Client: My target is a cyclophilin-like domain-containing protein from Coriobacteriia: MASQVVLTVGGRAFSATLEDNAATRALTAMLPMTVTMSELNGNEKYCYLESSLPARAERVGSIQAGDIMLFGSDCLVVFYQSFSTGYSYTRLGHIDDAAGLADAVGSGDVEASWQLA

The starting binder is this nanobody: QLQLQESGPGLVKPSETLSLTCTVSGGSVSNRGYLWSWIRQPPGKGLEWIGHISGSRDTDYNPSLENRVTISVDTSKNQFSLKLSSVTAADTAVYYCARGQHGGAFPLDFDYRGQGTLVTVSS

Folding the sequences together gives this model.
């Protein structure tokens, strides 16, 4: 069964639907958590988790704003722009309504609270 | 101050394995913030991404090469290596090791690159 989580950034709450896979089950076992998510490339915020998740990376082809991905086995990524990519990710989930996400995360590092809905 | 230096044979016979090593100084191959990458440029053509290994030891390879490529790390020597098996003349290229980060449109975004080494595949 897919889990719902709430990502709070910039004082705003975003509901997200997670995939139901080994990586998301391990991720939800770590919640709640508050982490600093770092900026990269003007299109993503990321953090390195304290433990690796069971990854099943695939070529995703394209990213949509709101996508939640695992890069490698330990890098949690939230994308706030849409673009095509050559990198592989494990799909974790997607923010249900990504409107306003880019403004909420801002241009630098951001504190992000992750909790089960 | 990060420096990347490729080493290995410049001549490889067809059907054999191309083997290169990149020595990293001024940084650590175990740093999770970076991707340790191999790229190549065949004569008269653009750069081609071969693959990378992260500081966490996760690998990803160009799908056109993935069945012939292994990238590995030796943390004790602060090195990462490329093995490309079953080479042909089409594998003749200048090979570079490089450091990058994840994200972006394609994995050719590097902040440091070695000087490159020509590997010729010839009988």
């Amino acid at each position: 069964m897919a889990s719902q989580v709430v990502l709070t950034v910039g004082g705003r709450a975003f509901s997200a639907t997670l995939e139901d896979n080994a990586a998301t089950r391990a991720l939800t076992a770590m919640l709640p958590m508050t982490v600093t998510m770092s900026e990269l490339n003007g299109n993503e915020k990321y953090c390195y988790l304290e433990s690796s998740l069971p990854a099943r990376a695939e070529r995703v082809g394209s990213i949509q704003a709101g996508d939640i991905m695992l890069f490698g086995s330990d890098c949690l990524v939230v994308f706030y722009q849409s673009f095509s990519t050559g990198y592989s990710y494990t799909r974790l989930g997607h923010i249900d309504d990504a409107a306003g996400l880019a403004d909420a995360v801002g241009s630098g590092d951001v504190e992000a609270s992750w909790q089960l809905a | 101050q990060l420096q990347l230096q490729e080493s290995g044979p410049g001549l490889v016979k067809p059907s054999e394995t191309l083997s290169l090593t990149c020595t990293v100084s001024g940084g650590s191959v175990s740093n999770r913030g970076y991707l340790w990458s191999w790229i190549r440029q065949p004569p008269g053509k653009g750069l081609e991404w071969i693959g990378h290994i992260s500081g966490s030891r996760d690998t990803d390879y160009n799908p056109s090469l993935e069945n012939r490529v292994t990238i590995s790390v030796d943390t004790s020597k602060n090195q990462f290596s490329l093995k490309l098996s079953s080479v042909t003349a089409a594998d003749t290229a200048v090979y570079y090791c490089a450091r990058g980060q994840h994200g972006g449109a394609f994995p050719l975004d590097f902040d440091y690159r070695g000087q490159g080494t020509l590997v010729t595949v010839s009988s």

Where does it sit?

Consultant: It covers a patch of target side chains that includes Leu40, Tyr46, Tyr48, Phe71 and Tyr87, along with the charged Glu44, Arg59 and Asp74. Its CDR3 also follows the target loop from Thr85 to Tyr87. Numbering is sequential along each chain, with no antibody scheme. All structures and outcomes here are computed, and none comes from an assay.

Client: Binder Arg32 in CDR1 lies against target Tyr48, hydrogen-bonds to it and the Leu49 backbone, and forms a salt bridge with Asp74. Binder Gly33 grazes Tyr48. What's the verdict on p.Arg32Gln with p.Gly33Arg?

Consultant: Unfavorable: much weaker predicted binding than the start, our baseline. No reliable binding pose emerges. Losing the salt bridge or crowding the glycine's space could be responsible.

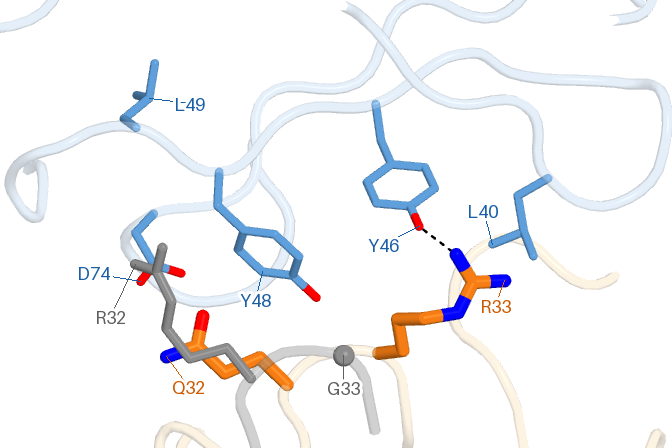
Mutations p.Arg32Gln and p.Gly33Arg, with old side chains gray, new ones orange, and target residues including Tyr48, Leu49 and Asp74 blue. Each close-up shows one of several predicted models, with close polar atoms joined by dashes; the text follows the consensus of the predictions, so the two can differ.

Client: In CDR2, Ser56 hydrogen-bonds to target Asp74. In CDR3, His102 nestles against target Leu40, Tyr46 and Phe71, bonding to Glu44 and, through its backbone, Asn41. Would p.Ser56Leu with p.His102Asn improve our hit?

Consultant: No, a large predicted setback, with no dependable placement. Leucine lacks the hydroxyl and asparagine covers less surface than a ring, so either may hurt.

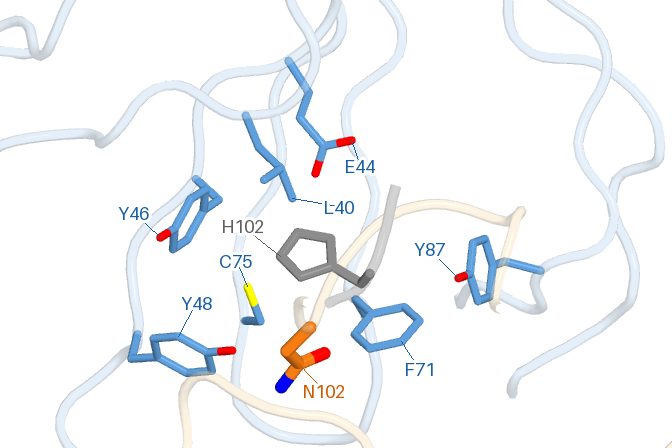
Mutation p.His102Asn overlaid on the baseline pose, among target Leu40, Glu44, Tyr46 and Phe71.

Client: How would you label p.Arg32Phe with p.His102Asn, replacing the partners of target Asp74 and Glu44: gain, loss or neutral?

Consultant: A large predicted loss, and the pose is uncertain. Disturbing both acid contacts plausibly costs too much, though their shares can't be separated.

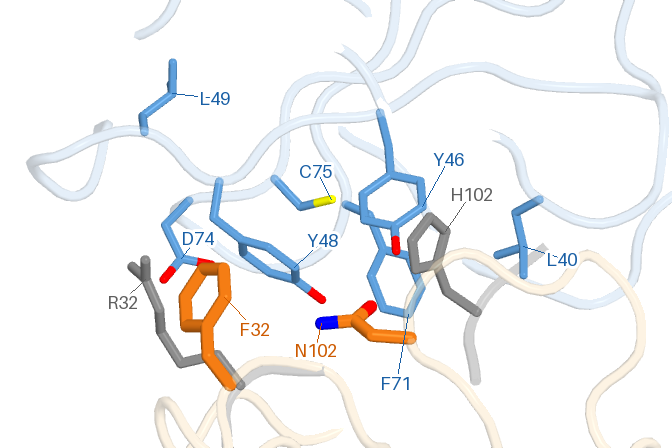
Mutations p.His102Asn and p.Arg32Phe overlaid on the baseline pose, near target Tyr46, Tyr48, Phe71 and Asp74.

Client: CDR2's Asp58 rests on target Gly72 and Ser73 and hydrogen-bonds to the latter's backbone and side chain, but sits near the like-charged Asp74. What's the verdict on p.Asp58Ser?

Consultant: Unfavorable: modelled binding is far weaker, with no trustworthy pose. Serine may be too short to keep those bonds, which seem to outweigh any charge repulsion.

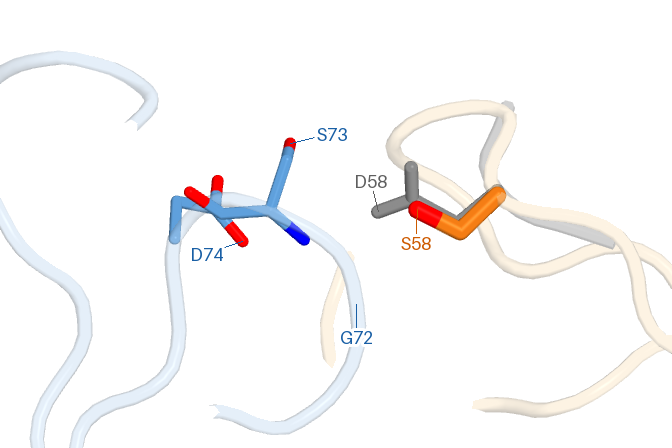
Mutation p.Asp58Ser beside target Gly72, Ser73 and Asp74.

Client: Binder Arg32 pairs with target Asp74, while CDR3's Gln101 touches target Leu40 and bonds through its backbone to Tyr87. Would p.Arg32Lys with p.Gln101Asn beat the baseline?

Consultant: No, a major setback in the prediction, which finds no convincing complex. Both mutations keep the general chemistry but shorten the side chain, so reach or shape may matter.

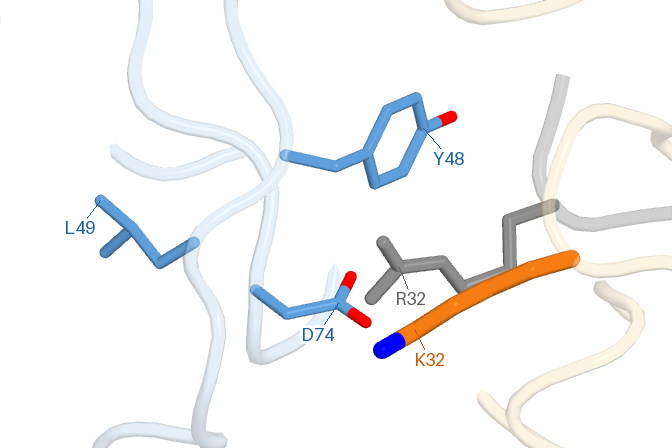
Mutation p.Arg32Lys beside target Tyr48, Leu49 and Asp74.

Client: In CDR2, Ser56 bonds to target Asp74, and Tyr61's backbone to target Arg59. Is p.Ser56Ala with p.Tyr61Trp a gain, a loss or neutral?

Consultant: A large computed loss, without a settled pose. Tryptophan could in principle keep a backbone bond, so I suspect the missing hydroxyl, but the larger ring may also interfere.

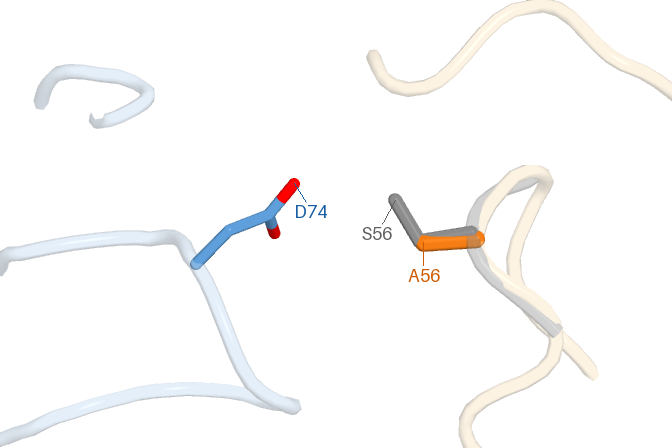
Mutation p.Ser56Ala beside target Asp74.

Client: CDR2's Ser54 has no consistent target contact. What's the verdict on p.Ser54Thr?

Consultant: Favorable: stronger predicted binding, so this becomes the baseline. Thr54 just reaches target Phe71. Its extra methyl group probably fills a little space beside the ring.

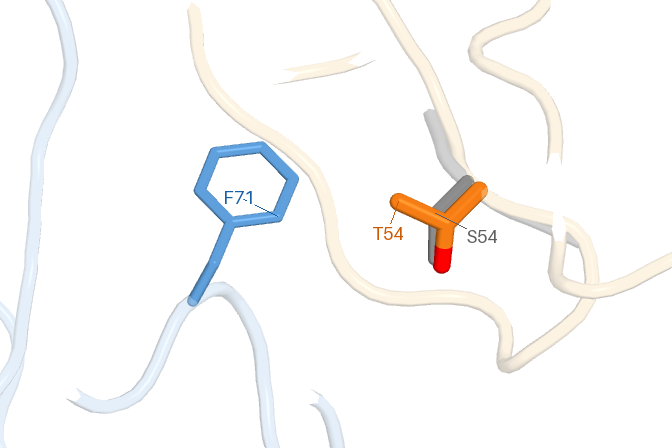
Mutation p.Ser54Thr beside target Phe71.

Client: Binder Tyr61 has its backbone bond to target Arg59, and binder His102 now touches target Leu40, Tyr46, Phe71 and Cys75 while bonding to Glu44. Would switching to p.Tyr61Glu with p.His102Lys help?

Consultant: No, a large setback is predicted, with no credible pose. The new charges look complementary to the target's, but lysine may be a poor substitute for a flat ring in such a hydrophobic pocket. The glutamate's part is unknown.

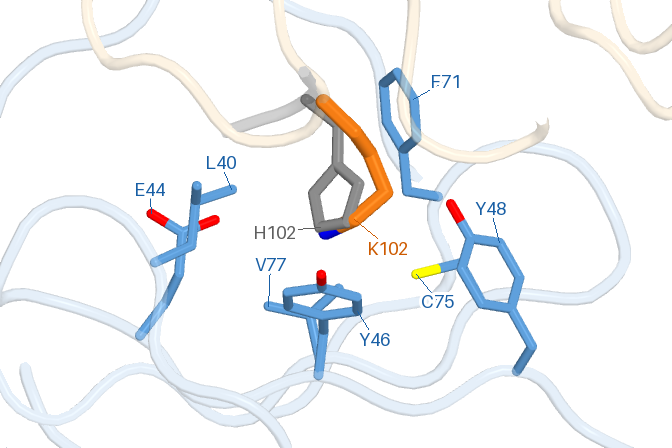
Mutation p.His102Lys among target Leu40, Glu44, Tyr46 and Phe71.

Client: In CDR1, Gly33 skims target Tyr48, and Leu35 sits against target Phe71 and Tyr87. How would you label p.Gly33Asn with p.Leu35Ile?

Consultant: A predicted gain, and both join the baseline. Asn33 lightly touches target Tyr46 as well as Tyr48, while Ile35 keeps both aromatic partners. Added reach or a better-fitting branch could explain it.

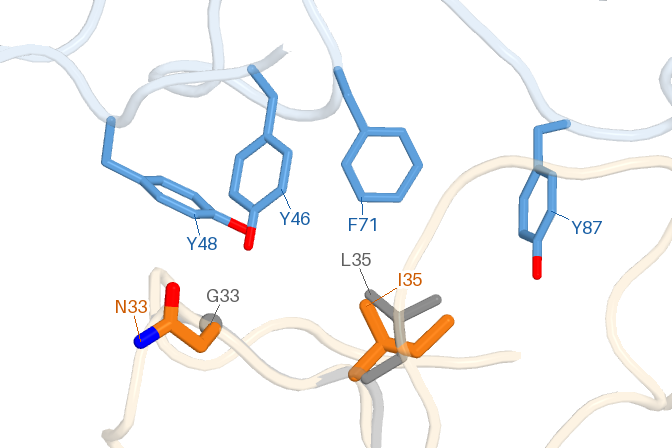
Mutations p.Leu35Ile and p.Gly33Asn with target Tyr46, Tyr48, Phe71 and Tyr87.

Client: Binder Thr54 now rests against target Phe71. What's the verdict on p.Thr54Ile?

Consultant: Unfavorable: much weaker expected binding, and no reliable placement. Since threonine also beats serine, the space may fit one extra methyl group and no more, or the hydroxyl may be needed.

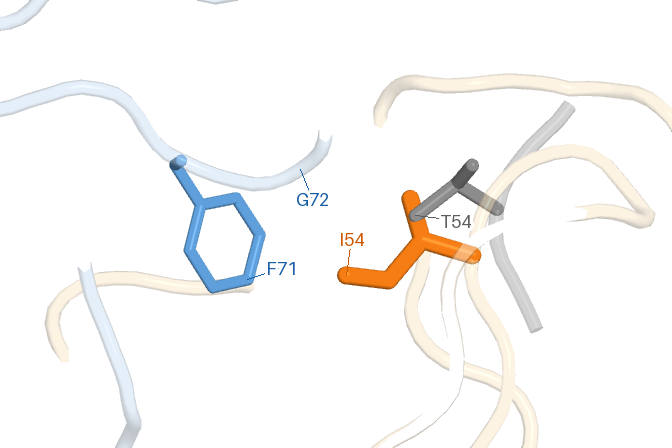
Mutation p.Thr54Ile near target Phe71 and Gly72.

Client: Binder Asp58 holds target Gly72 and Ser73, and CDR3's Gly104 makes a backbone bond to target Thr85. Would p.Asp58His with p.Gly104Val improve things?

Consultant: No, a severe computed setback that leaves the pose unresolved. Histidine may break the aspartate's bonds, and valine may crowd the site or distort a turn that needs glycine.

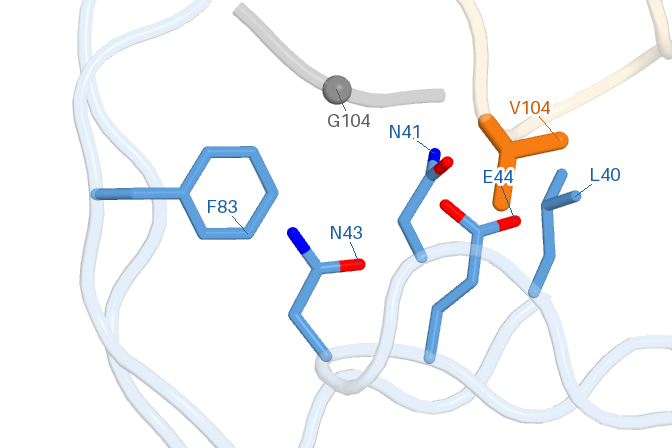
Mutation p.Gly104Val overlaid on the baseline pose, near target Leu40, Asn41, Glu44 and Phe83.

Client: Binder Arg32 and Ser56 both engage target Asp74. Gain, loss or neutral for p.Arg32Phe with p.Ser56Gly?

Consultant: A large predicted loss, with no clear docking position. Neither replacement has a side chain that can hydrogen-bond, which probably leaves that acid without partners.

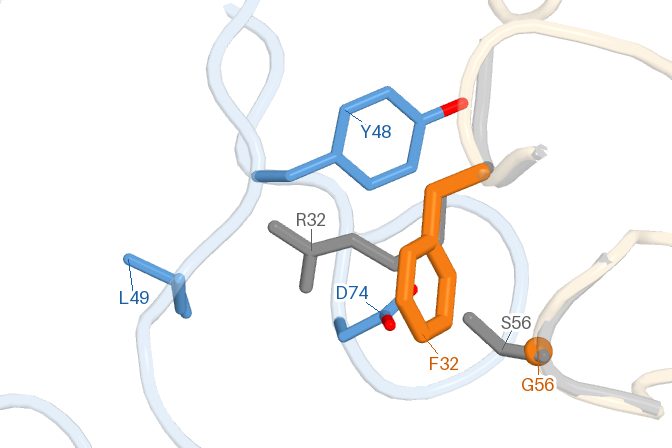
Mutations p.Arg32Phe and p.Ser56Gly overlaid on the baseline pose, near target Tyr48, Leu49 and Asp74.

Client: In CDR3, Phe106 only brushes target Gly86 and Tyr87, while Pro107 leans on that tyrosine. What's the verdict on p.Phe106Thr with p.Pro107Val?

Consultant: Favorable: stronger modelled binding, and both enter the baseline. Thr106 makes a backbone hydrogen bond to target Tyr87, and Val107 contacts both Gly86 and Tyr87. CDR3 may settle more closely along the target loop, though neither mutation can take sole credit.

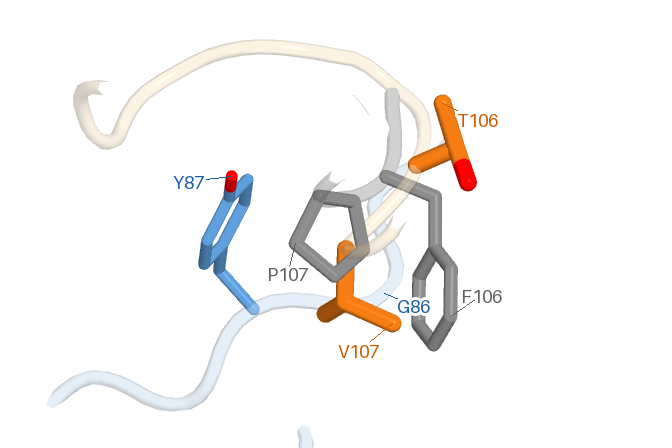
Mutations p.Pro107Val and p.Phe106Thr beside target Gly86 and Tyr87.

Client: Binder Asp58 still bonds to target Ser73, and CDR3's Asp109 hardly reaches target Tyr87. Would p.Asp58Ala with p.Asp109Ser be an improvement?

Consultant: No, a predicted setback. Ala58 keeps contact with target Gly72 but loses Ser73, and Ser109 has no lasting contact. Given the earlier serine variant at 58, the lost hydrogen bonds are the likelier cause.

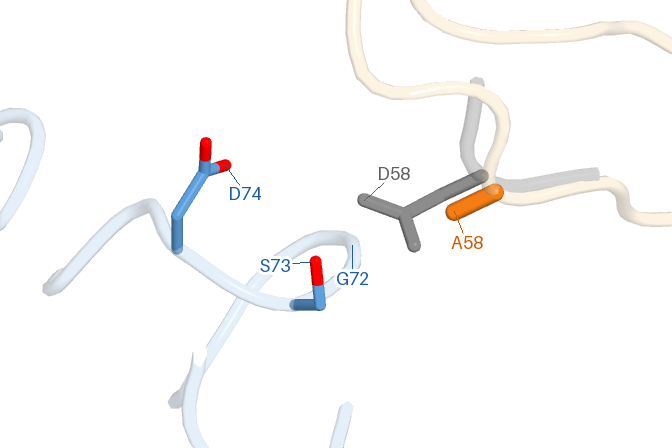
Mutation p.Asp58Ala beside target Gly72, Ser73 and Asp74.

Client: How would you label p.Arg32Lys with p.Ser56Arg, replacing both partners of target Asp74?

Consultant: A large loss in predicted binding. Lys32 keeps target Tyr48 but loses Leu49 and Asp74. Arg56 forms its own salt bridge to that acid, yet binder Thr54 comes off target Phe71. Relocating the bridge apparently can't repay the surrounding losses.

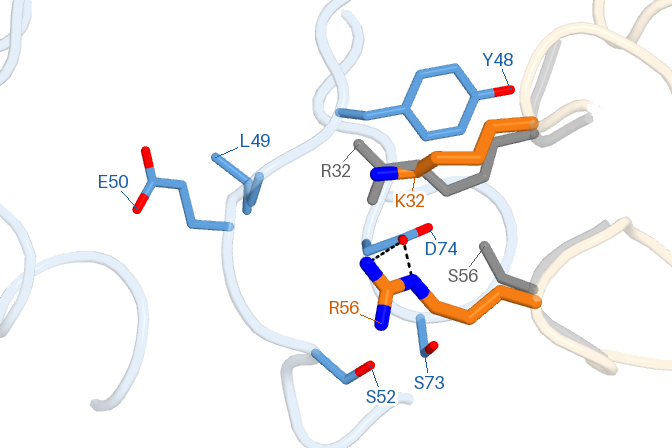
Mutations p.Arg32Lys and p.Ser56Arg near target Tyr48, Leu49, Ser73 and Asp74.

Client: What's the verdict on p.Arg32Phe alone, given the arginine's contacts with target Tyr48, Leu49 and Asp74?

Consultant: Unfavorable: weaker computed binding. Phe32 preserves the packing and backbone bond with target Tyr48, but the Leu49 bond and the salt bridge disappear. That suggests arginine's charged tip adds something packing can't supply.

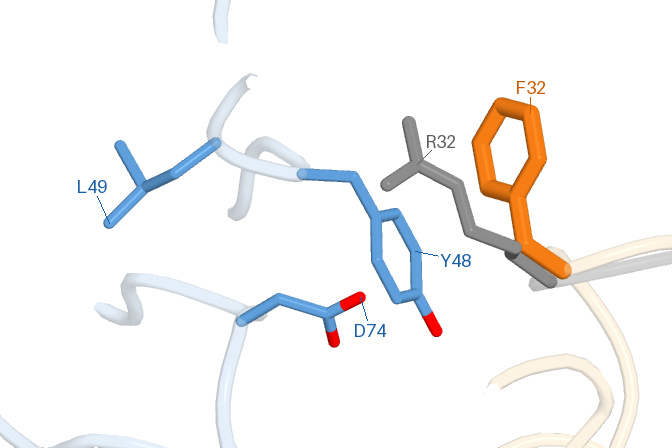
Mutation p.Arg32Phe beside target Tyr48, Leu49 and Asp74.

Client: Binder Ser56 bonds to target Asp74, and binder Val107 covers target Gly86 and Tyr87. Would p.Ser56Leu with p.Val107Glu improve our hit?

Consultant: No, a large predicted setback. Leu56 touches target Asp74 without bonding, and Glu107 keeps only target Gly86. Binder Thr54 loses target Phe71, while binder Gly104 and Ala105 lose their backbone bonds to the target loop. A nonpolar group against an acid and a charge near an aromatic face may together unsettle the wider interface.

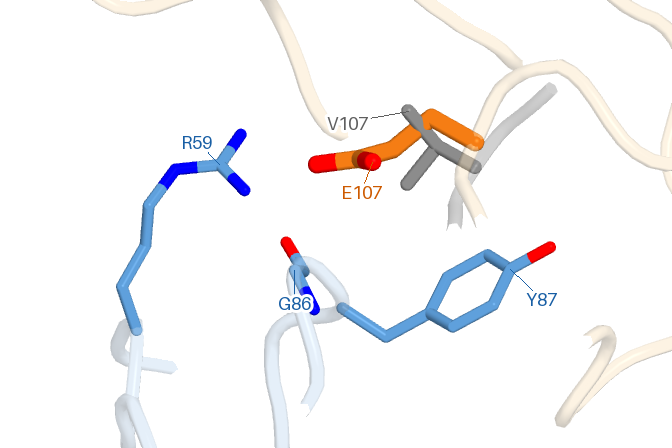
Mutation p.Val107Glu near target Arg59, Gly86 and Tyr87.

Client: Which variant ranks highest overall?

Consultant: The one carrying p.Gly33Asn, p.Leu35Ile, p.Ser54Thr, p.Phe106Thr and p.Pro107Val. Its predicted binding is far better than the start's, with a confidently modelled interface in which Asn33 hydrogen-bonds to target Tyr46. Its sequence is: QLQLQESGPGLVKPSETLSLTCTVSGGSVSNRNYIWSWIRQPPGKGLEWIGHITGSRDTDYNPSLENRVTISVDTSKNQFSLKLSSVTAADTAVYYCARGQHGGATVLDFDYRGQGTLVTVSS

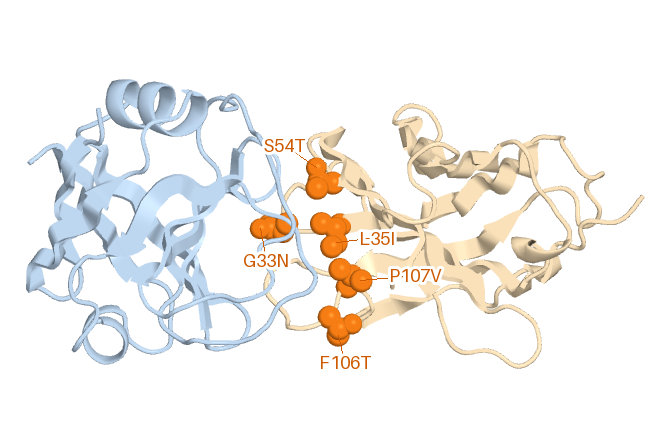
The whole final complex, with the target pale blue, the binder pale orange and side chains that differ from the start as orange spheres.

Client: So what does this target want from a binder?

Consultant: The predictions favor precise polar contacts around a snugly covered aromatic patch. On the binder, that means arginine at 32 and serine at 56 for target Asp74, aspartate at 58 for target Ser73, and histidine at 102 for the pocket by target Glu44. Single mutations support 32 and 58, while the case for 56 and 102 rests on paired ones.

Against target Phe71 and Tyr87, they favor compact branched side chains: binder Thr54, and Ile35 and Val107 alongside their companions Asn33 and Thr106. The best variant also keeps Gly104 and Ala105 bonded to the target loop, and Asp60, never varied, paired with target Arg59.

They argue against extra bulk at 54 and probably at 56 and 104, against treating lysine as equivalent to arginine, and against removing a well-bonded aspartate merely because another acid is nearby.